# Editing a minibinder against a bacterial helix-turn-helix regulator

The target is a bacterial helix-turn-helix transcriptional regulator.

Target sequence: MKNRIQRELEKKGKTIYYLHQKIGGNRTMVYNVVKGFSRATGPQREKIAAFLEVPEDELFDENGMAKK

Starting binder sequence: MSKIEKIVRIYEEMEDEAEDAGYIIYMRPFFKFLAQYAGNGNVNDADNLPFDDDVVDKISPDSLLSFLKRQFKELPKLVEKYRDQVIAVLNSS

Predicted complex (target, then binder):
């Protein structure tokens, strides 16, 4: 089941692969953050929110985990 | 959309469907598979290696489908669902 970040990517017609190419960082960590397996760092939250054009608090909870 | 992104999209979709069916499928083995075809001859960590259409152009349909059958061995119908898309992308110009 896709979470909010994944649904926003789908709306833009973009893969997590494309997102990683744009924001940089470790590829596996970006997949884990987007899929909700790992906590996002502050910079990761900022970059993902900027890419999706969605406020951070709609994408990540207070612990930095991707919202459903 | 580039060939590399199309192939990765197929794998991302298959991984999502496998998770919905209760199976954990990792992305890293797929990037390790792609790394075998990287043009430099030196394989960095699969997380750091950039891939492009040059890599995809070296992959035969049989090789990728065999990899997918191994990764999704518990879900053979899922592999068959995406078979034609995989072949179409690999045969595209």

Every structure here is computed, and every gain, loss or tie is a prediction rather than a measurement.

## Mutant 1: Asn44Asp

Binder Asn44 lies in a loop and makes no steady contact with the target. Each mutant is compared with the reference, the best design so far, which here is the starting binder.

The edit is predicted to be tolerated, with no clear gain, and is not kept. Asp44 also stays clear of the target. Binder Asp47 loses its hydrogen bond to target Asn26, which suggests that this bond alone matters little.

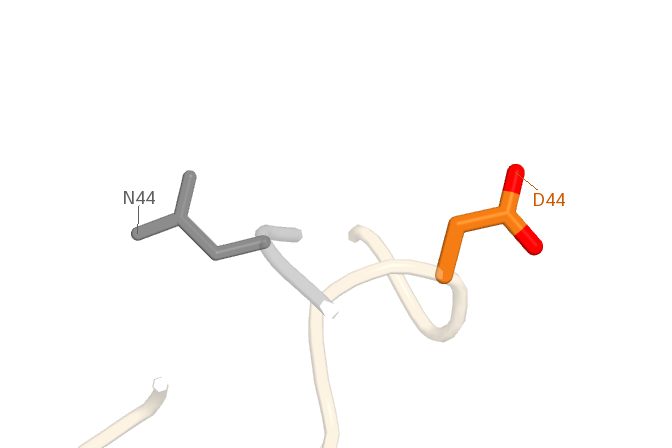
Asn44Asp, with the old binder laid onto the new pose and no target residue near enough to draw; close-ups show the old side chain in gray, the new one in orange and target residues in blue. Each close-up shows one of several predicted models, with close polar atoms joined by dashes; a bond that most other predictions lack is treated as absent in the text.

## Mutant 2: Glu5Arg/Glu15Lys

Both edits reverse a charge on binder helix 1. Glu5 hydrogen-bonds to target Thr15 and rests against it and Tyr18, while Glu15 forms a salt bridge with target Lys35.

This mutant is predicted to bind far worse and is dropped. The model cannot place it reliably, so its contacts are unknown. A lysine facing target Lys35 may be repelled, and arginine cannot accept a hydrogen bond as Glu5 can, but the two effects cannot be separated.

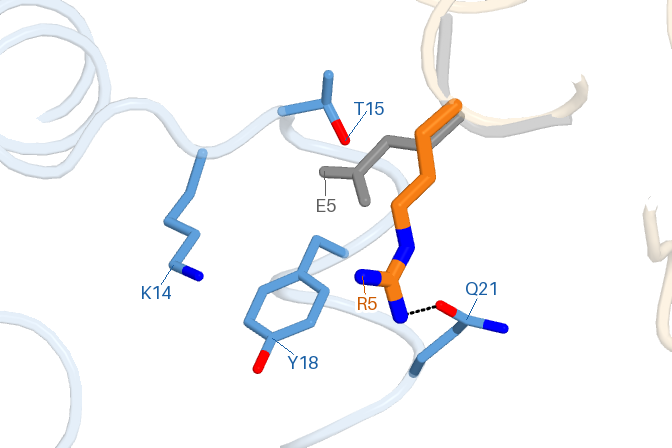
Glu5Arg, shown with target Lys14, Thr15, Tyr18 and Gln21.

## Mutant 3: Asp20Arg/Arg28Glu/Leu49Tyr

Binder Asp20, on helix 1, hydrogen-bonds to the backbone of target Met1. Arg28, on helix 2, only grazes target Thr28, and the loop residue Leu49 bonds through its backbone to target Arg27.

The combination is predicted to be severely damaging, and the reference stands. Arg20 merely brushes Met1, Glu28 has no lasting contact, and Tyr49 keeps the backbone bond. Binder Asp47 gains a backbone bond to target Arg27, but Asp16 loses its bond to target Gln6. A loosened end of helix 1 is one possible cause.

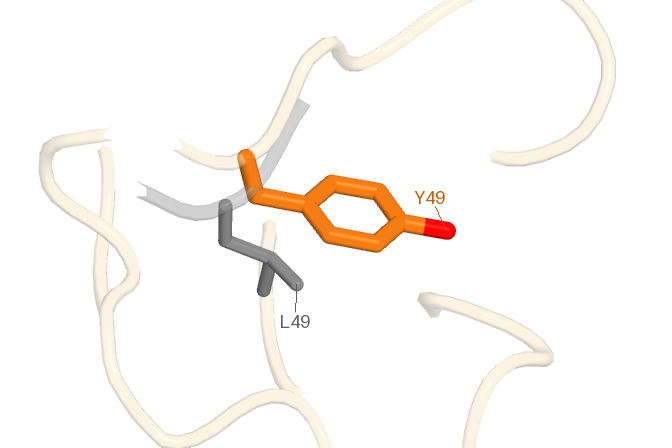
Leu49Tyr, with no target residue close enough to appear.

## Mutant 4: Val8Tyr/Leu49Gln

Val8, on binder helix 1, lies against target Tyr17. Leu49 holds target Arg27 through its backbone.

By the model, this mutant is less likely to bind, and neither edit is kept. Tyr8 reaches both target Tyr17 and Tyr31, and Gln49 retains the backbone bond. Binder Phe31 trades target Tyr17 for Thr28, Glu5 picks up Tyr17, and the Asp47 backbone bonds to Arg27. These contacts do not explain the decline. The tyrosine hydroxyl may fit poorly, or the loop may miss its hydrophobic leucine.

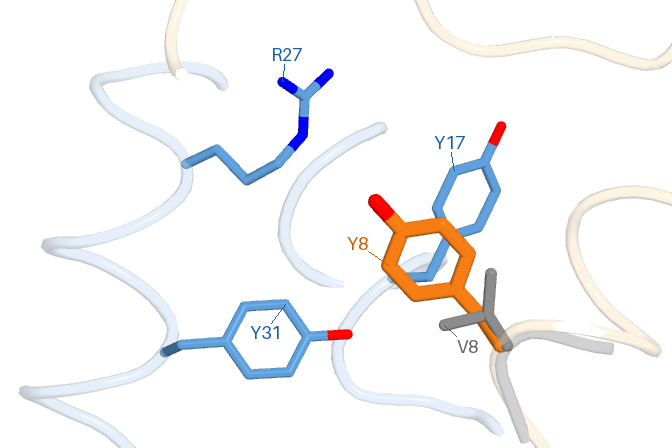
Val8Tyr beside target Tyr17, Arg27 and Tyr31.

## Mutant 5: Glu12Arg/Asp16Gln/Ala46Lys

Glu12, midway along binder helix 1, hydrogen-bonds to the backbone of target Ile16 and Tyr17 and to the Tyr31 side chain, while nestling against Thr15, Ile16 and Tyr31. Binder Asp16 bonds to target Gln6 and pairs with Lys35. The backbone of Ala46, in the binder loop, bonds to target Arg27.

Predicted binding is much worse, and the mutant is discarded. No dependable pose emerges. Backbone NH groups favor an acceptor such as a carboxylate, so Arg12 is a plausible culprit, though Gln16 also removes a charge partner for target Lys35.

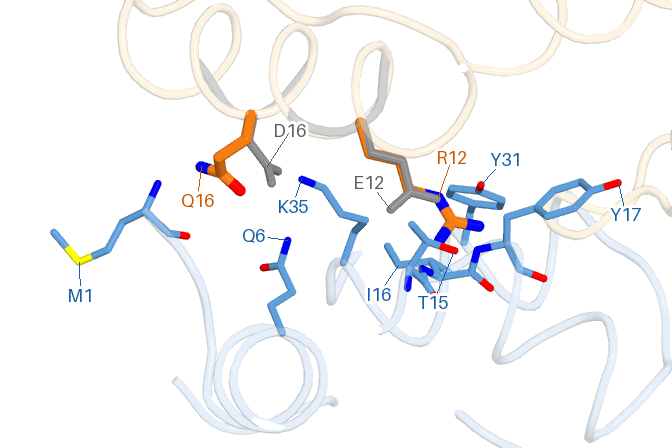
Glu12Arg and Asp16Gln laid onto the earlier design's pose, with target Met1, Gln6, Thr15, Ile16, Tyr17, Tyr31 and Lys35.

## Mutant 6: Glu5Thr

This edit shortens binder Glu5, which reaches target Thr15 and Tyr18, and removes its charge.

It is predicted to be damaging and is not adopted. Thr5 makes no steady contact with the target. Because the edit stands alone, the cost belongs to position 5: threonine is probably too short to supply the hydrogen bond and packing of glutamate.

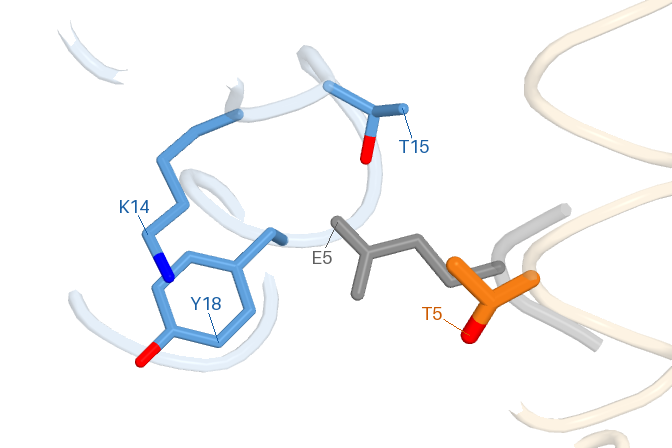
Glu5Thr near target Lys14, Thr15 and Tyr18.

## Mutant 7: Asp20Met/Phe51Trp

Binder Asp20 bonds to the backbone of target Met1. In the loop, Phe51 lies against target Arg27 while its backbone hydrogen-bonds to target Tyr17.

The model makes this mutant far less likely to bind, so the reference is unchanged. Met20 hardly reaches Met1. Trp51 stays against Arg27 but loses the bond to Tyr17. Binder Ile4 and Phe31 also leave target Tyr17, and Asp47 releases target Asn26. The larger ring may disturb the packing around Tyr17, although the lost Asp20 bond could contribute.

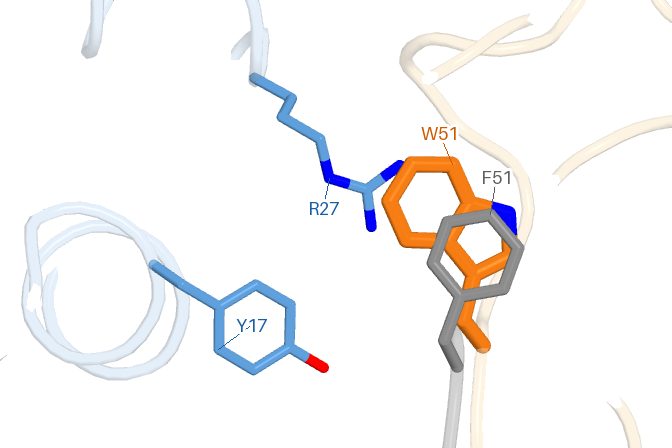
Phe51Trp with target Tyr17 and Arg27.

## Mutant 8: Glu5Ile/Glu12Tyr

Two acids on binder helix 1 become uncharged. Glu5 bonds to target Thr15, and Glu12 to target Tyr31 and the backbone of Ile16 and Tyr17.

The pair is predicted to be highly damaging and is set aside. The model finds no trustworthy placement. Isoleucine has no side-chain hydrogen bond to offer, and a bulky tyrosine probably cannot reproduce the carboxylate's fit against the target backbone.

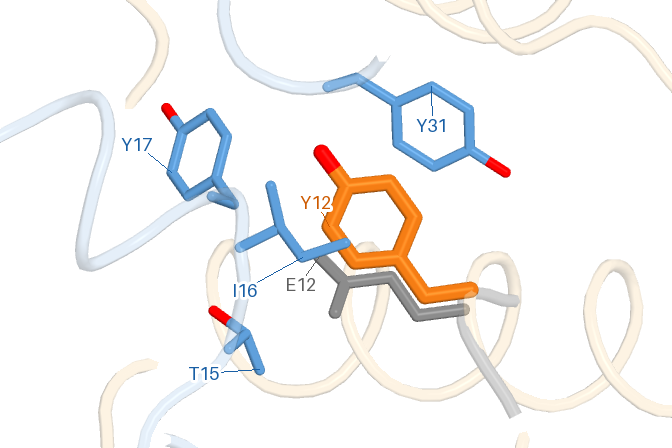
Glu12Tyr among target Thr15, Ile16, Tyr17 and Tyr31.

## Mutant 9: Glu15Asp

Binder Glu15, the helix 1 residue paired with target Lys35, is shortened by one methylene and keeps its charge.

The edit is predicted to be advantageous, and this mutant becomes the reference. Asp15 forms the same salt bridge, so the contacts do not account for the gain. A shorter, less flexible side chain may simply sit more easily here.

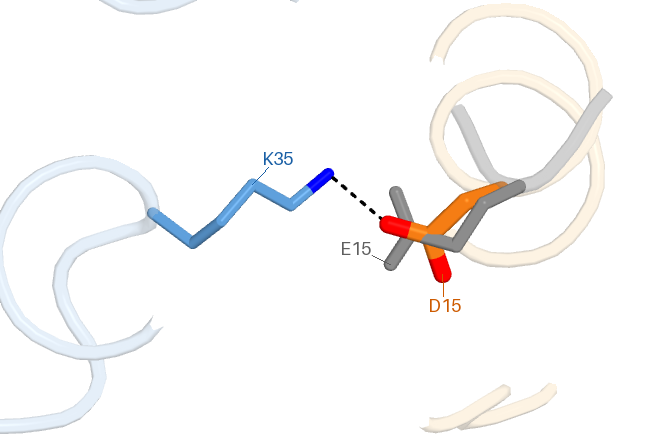
Glu15Asp next to target Lys35.

## Mutant 10: Val8Phe/Tyr23Phe/Asn44Asp

Binder Val8 touches target Tyr17. Tyr23 and Asn44 are loop residues with no steady target contact.

This mutant is predicted to bind better, and all three edits pass into the new reference. Phe8 spans target Tyr17 and Tyr31, while Phe23 and Asp44 remain off the interface. Binder Glu5 gains contact with target Tyr17, Phe31 shifts from Tyr17 to Thr28, and Asp47 adds a bond to the Thr28 backbone.

Aromatic packing by Phe8 is an attractive explanation, since Asn44Asp alone was neutral, but the edit is not isolated. Tyr8 made similar contacts in mutant 4 and fared worse, so the hydroxyl or the accompanying edits may decide the result.

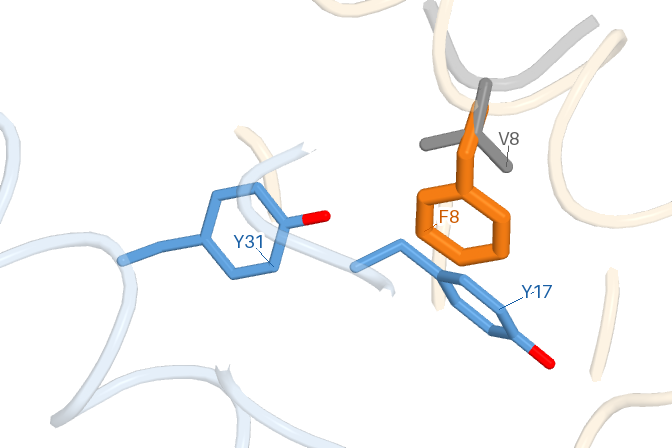
Val8Phe with target Tyr17 and Tyr31.

## Mutant 11: Met27Glu/Asp47His/Phe51Tyr

Met27, on binder helix 2, rests on target Tyr31. In the loop, Asp47 hydrogen-bonds to target Asn26 and Thr28, and Phe51 contacts target Arg27 and Tyr17.

Binding is predicted to be far worse, and none of the edits is retained. His47 still touches Asn26 but loses the hydrogen bonds, whereas Tyr51 preserves the old contacts. Glu27 stays against Tyr31 and forms a salt bridge with target Lys35. Binder Asp16 gives up target Lys35 and Gln6 for Lys2, and Glu5 packs less against target Thr15. The new salt bridge may only displace an existing one, while the loop loses its polar grip.

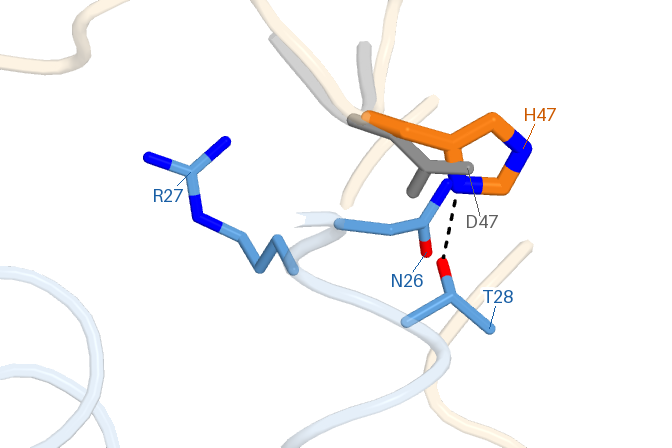
Asp47His alongside target Asn26, Arg27 and Thr28.

## Mutant 12: Glu5Asp/Asp47Gln

Binder Glu5 now bonds to both the side chain and backbone of target Thr15, and lies against Thr15, Tyr17 and Tyr18. Asp47 bonds to target Asn26 and Thr28.

By the model, the mutant is much less likely to bind, and the reference holds. Asp5 only skims its former partners. Gln47 keeps the bonds to Thr28 but loses Asn26, and binder Arg28 no longer rests on target Thr28. Together with Glu5Thr, this suggests that position 5 needs reach as well as charge, though Gln47 may share the blame.

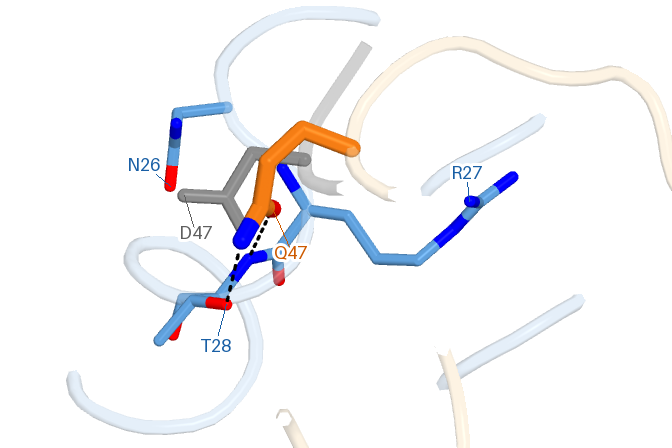
Asp47Gln, drawn with target Asn26, Arg27 and Thr28.

## Mutant 13: Asp15Ser

Binder Asp15, which pairs with target Lys35, becomes a small neutral residue.

The edit is predicted to be tolerated but brings no clear benefit, so Asp15 stays. Ser15 has only a marginal contact with Lys35. This salt bridge appears dispensable, perhaps because binder Asp16 and Glu19 also engage that lysine. The earlier gain from Glu15Asp may therefore reflect shortening the side chain.

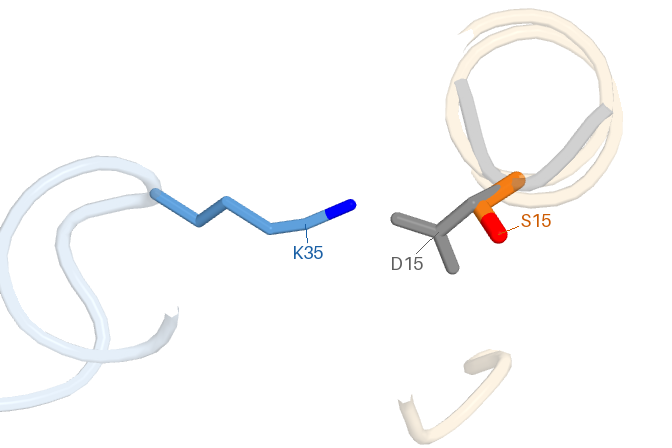
Asp15Ser near target Lys35.

## Mutant 14: Phe31Gln

Phe31, on binder helix 2, sits against target Arg27, Thr28 and Tyr31.

This single edit is predicted to be very damaging and is rejected. Gln31 hydrogen-bonds to Arg27 and Thr28 and still lies against Arg27, but leaves target Tyr31. Binder Phe8 moves from that tyrosine to Arg27, and Glu12 loses both its bond and its packing with the tyrosine, which bonds to binder Asp15 instead. The Phe31 ring probably organizes the cluster around target Tyr31, a role the new hydrogen bonds do not replace.

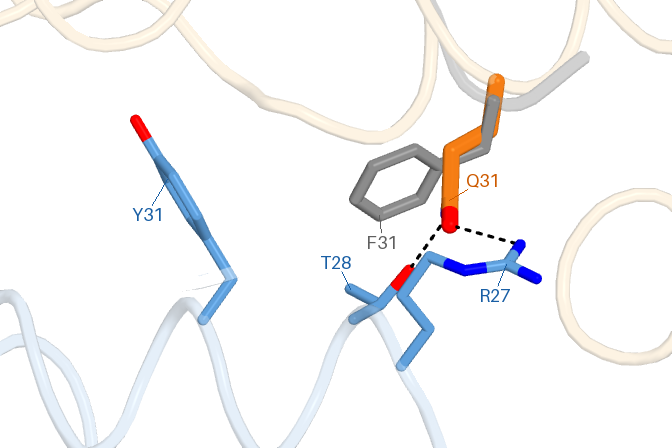
Phe31Gln with target Arg27, Thr28 and Tyr31.

## Mutant 15: Asp57Asn/Leu68Ile

Asp57 is on binder helix 3 and Leu68 on helix 4. Neither has a steady contact with the target.

The pair is predicted to be advantageous and is carried into the reference. The new residues also stay off the interface, so the contacts offer no explanation. An indirect effect on the binder's fold or charge is possible.

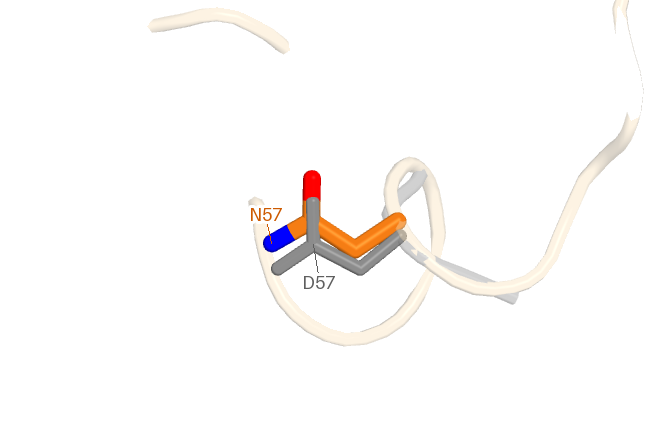
Asp57Asn, with no target residue within drawing distance.

## Mutant 16: Glu5Phe/Glu12Gly

Binder Glu5 bonds to target Thr15 and lies against Tyr17 and Tyr18. Glu12 bonds to target Tyr31 and the backbone of Ile16 and Tyr17.

The mutant is predicted to bind far worse and is not kept. Phe5 touches Tyr17 and Tyr18 but loses Thr15, and Gly12 makes no lasting contact. Binder Asp47 gains packing against target Arg27 and Thr28. The likely cost is the loss of both glutamates' hydrogen bonds, and glycine may also weaken helix 1.

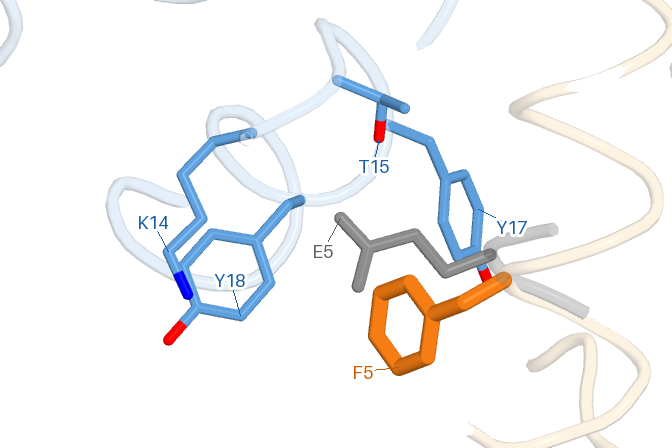
Glu5Phe beside target Lys14, Thr15, Tyr17 and Tyr18.

## The best design and what the target favors

Mutant 15 is the best design overall, carrying Val8Phe/Glu15Asp/Tyr23Phe/Asn44Asp/Asp57Asn/Leu68Ile. It is predicted to bind far better than the starting binder, and its interface is modelled with confidence.

Final binder sequence: MSKIEKIFRIYEEMDDEAEDAGFIIYMRPFFKFLAQYAGNGNVDDADNLPFDDDVVNKISPDSLLSFIKRQFKELPKLVEKYRDQVIAVLNSS

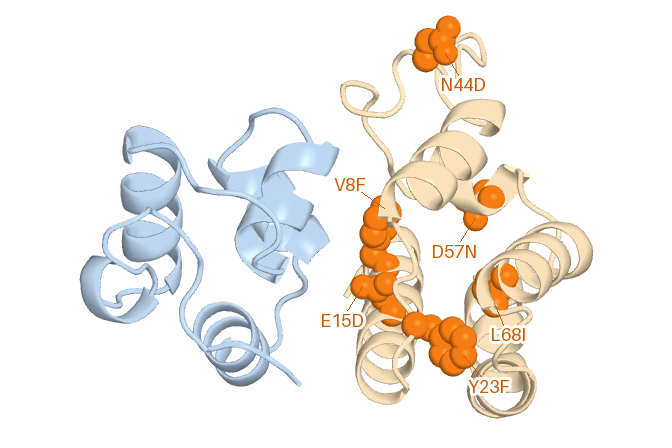
The whole final complex, with the target in pale blue, the binder in pale orange and the side chains that differ from the start as orange spheres.

The predictions favor glutamate at binder positions 5 and 12, where a long acidic side chain can bond to target Thr15 and to the backbone of Ile16 and Tyr17, respectively. Every mutant that replaces either one fares worse, although only position 5 is tested alone.

They also favor hydrophobic packing around target Tyr17, Arg27 and Tyr31, supplied by binder Ile4, Phe8, Met27, Phe31 and Phe51. The evidence is strongest for the ring at position 31, while the case for Phe8 rests on a combined mutant.

Binder Asp16 and Glu19 meet target Lys35, and position 15 does best with a short side chain, acidic or neutral. Asp20 at target Met1 and Asp47 at target Asn26 and Thr28 seem worth keeping, though both are changed only alongside other edits. The binder loop also uses its backbone at positions 46, 49 and 51 to hold target Arg27 and Tyr17.

The predictions argue against shortening Glu5 or trading Phe31 for a polar residue and, less directly, against reversing the charges on helix 1 or enlarging Phe51. An added hydrogen bond or salt bridge is no assurance of better predicted binding when it disturbs the contacts already in place.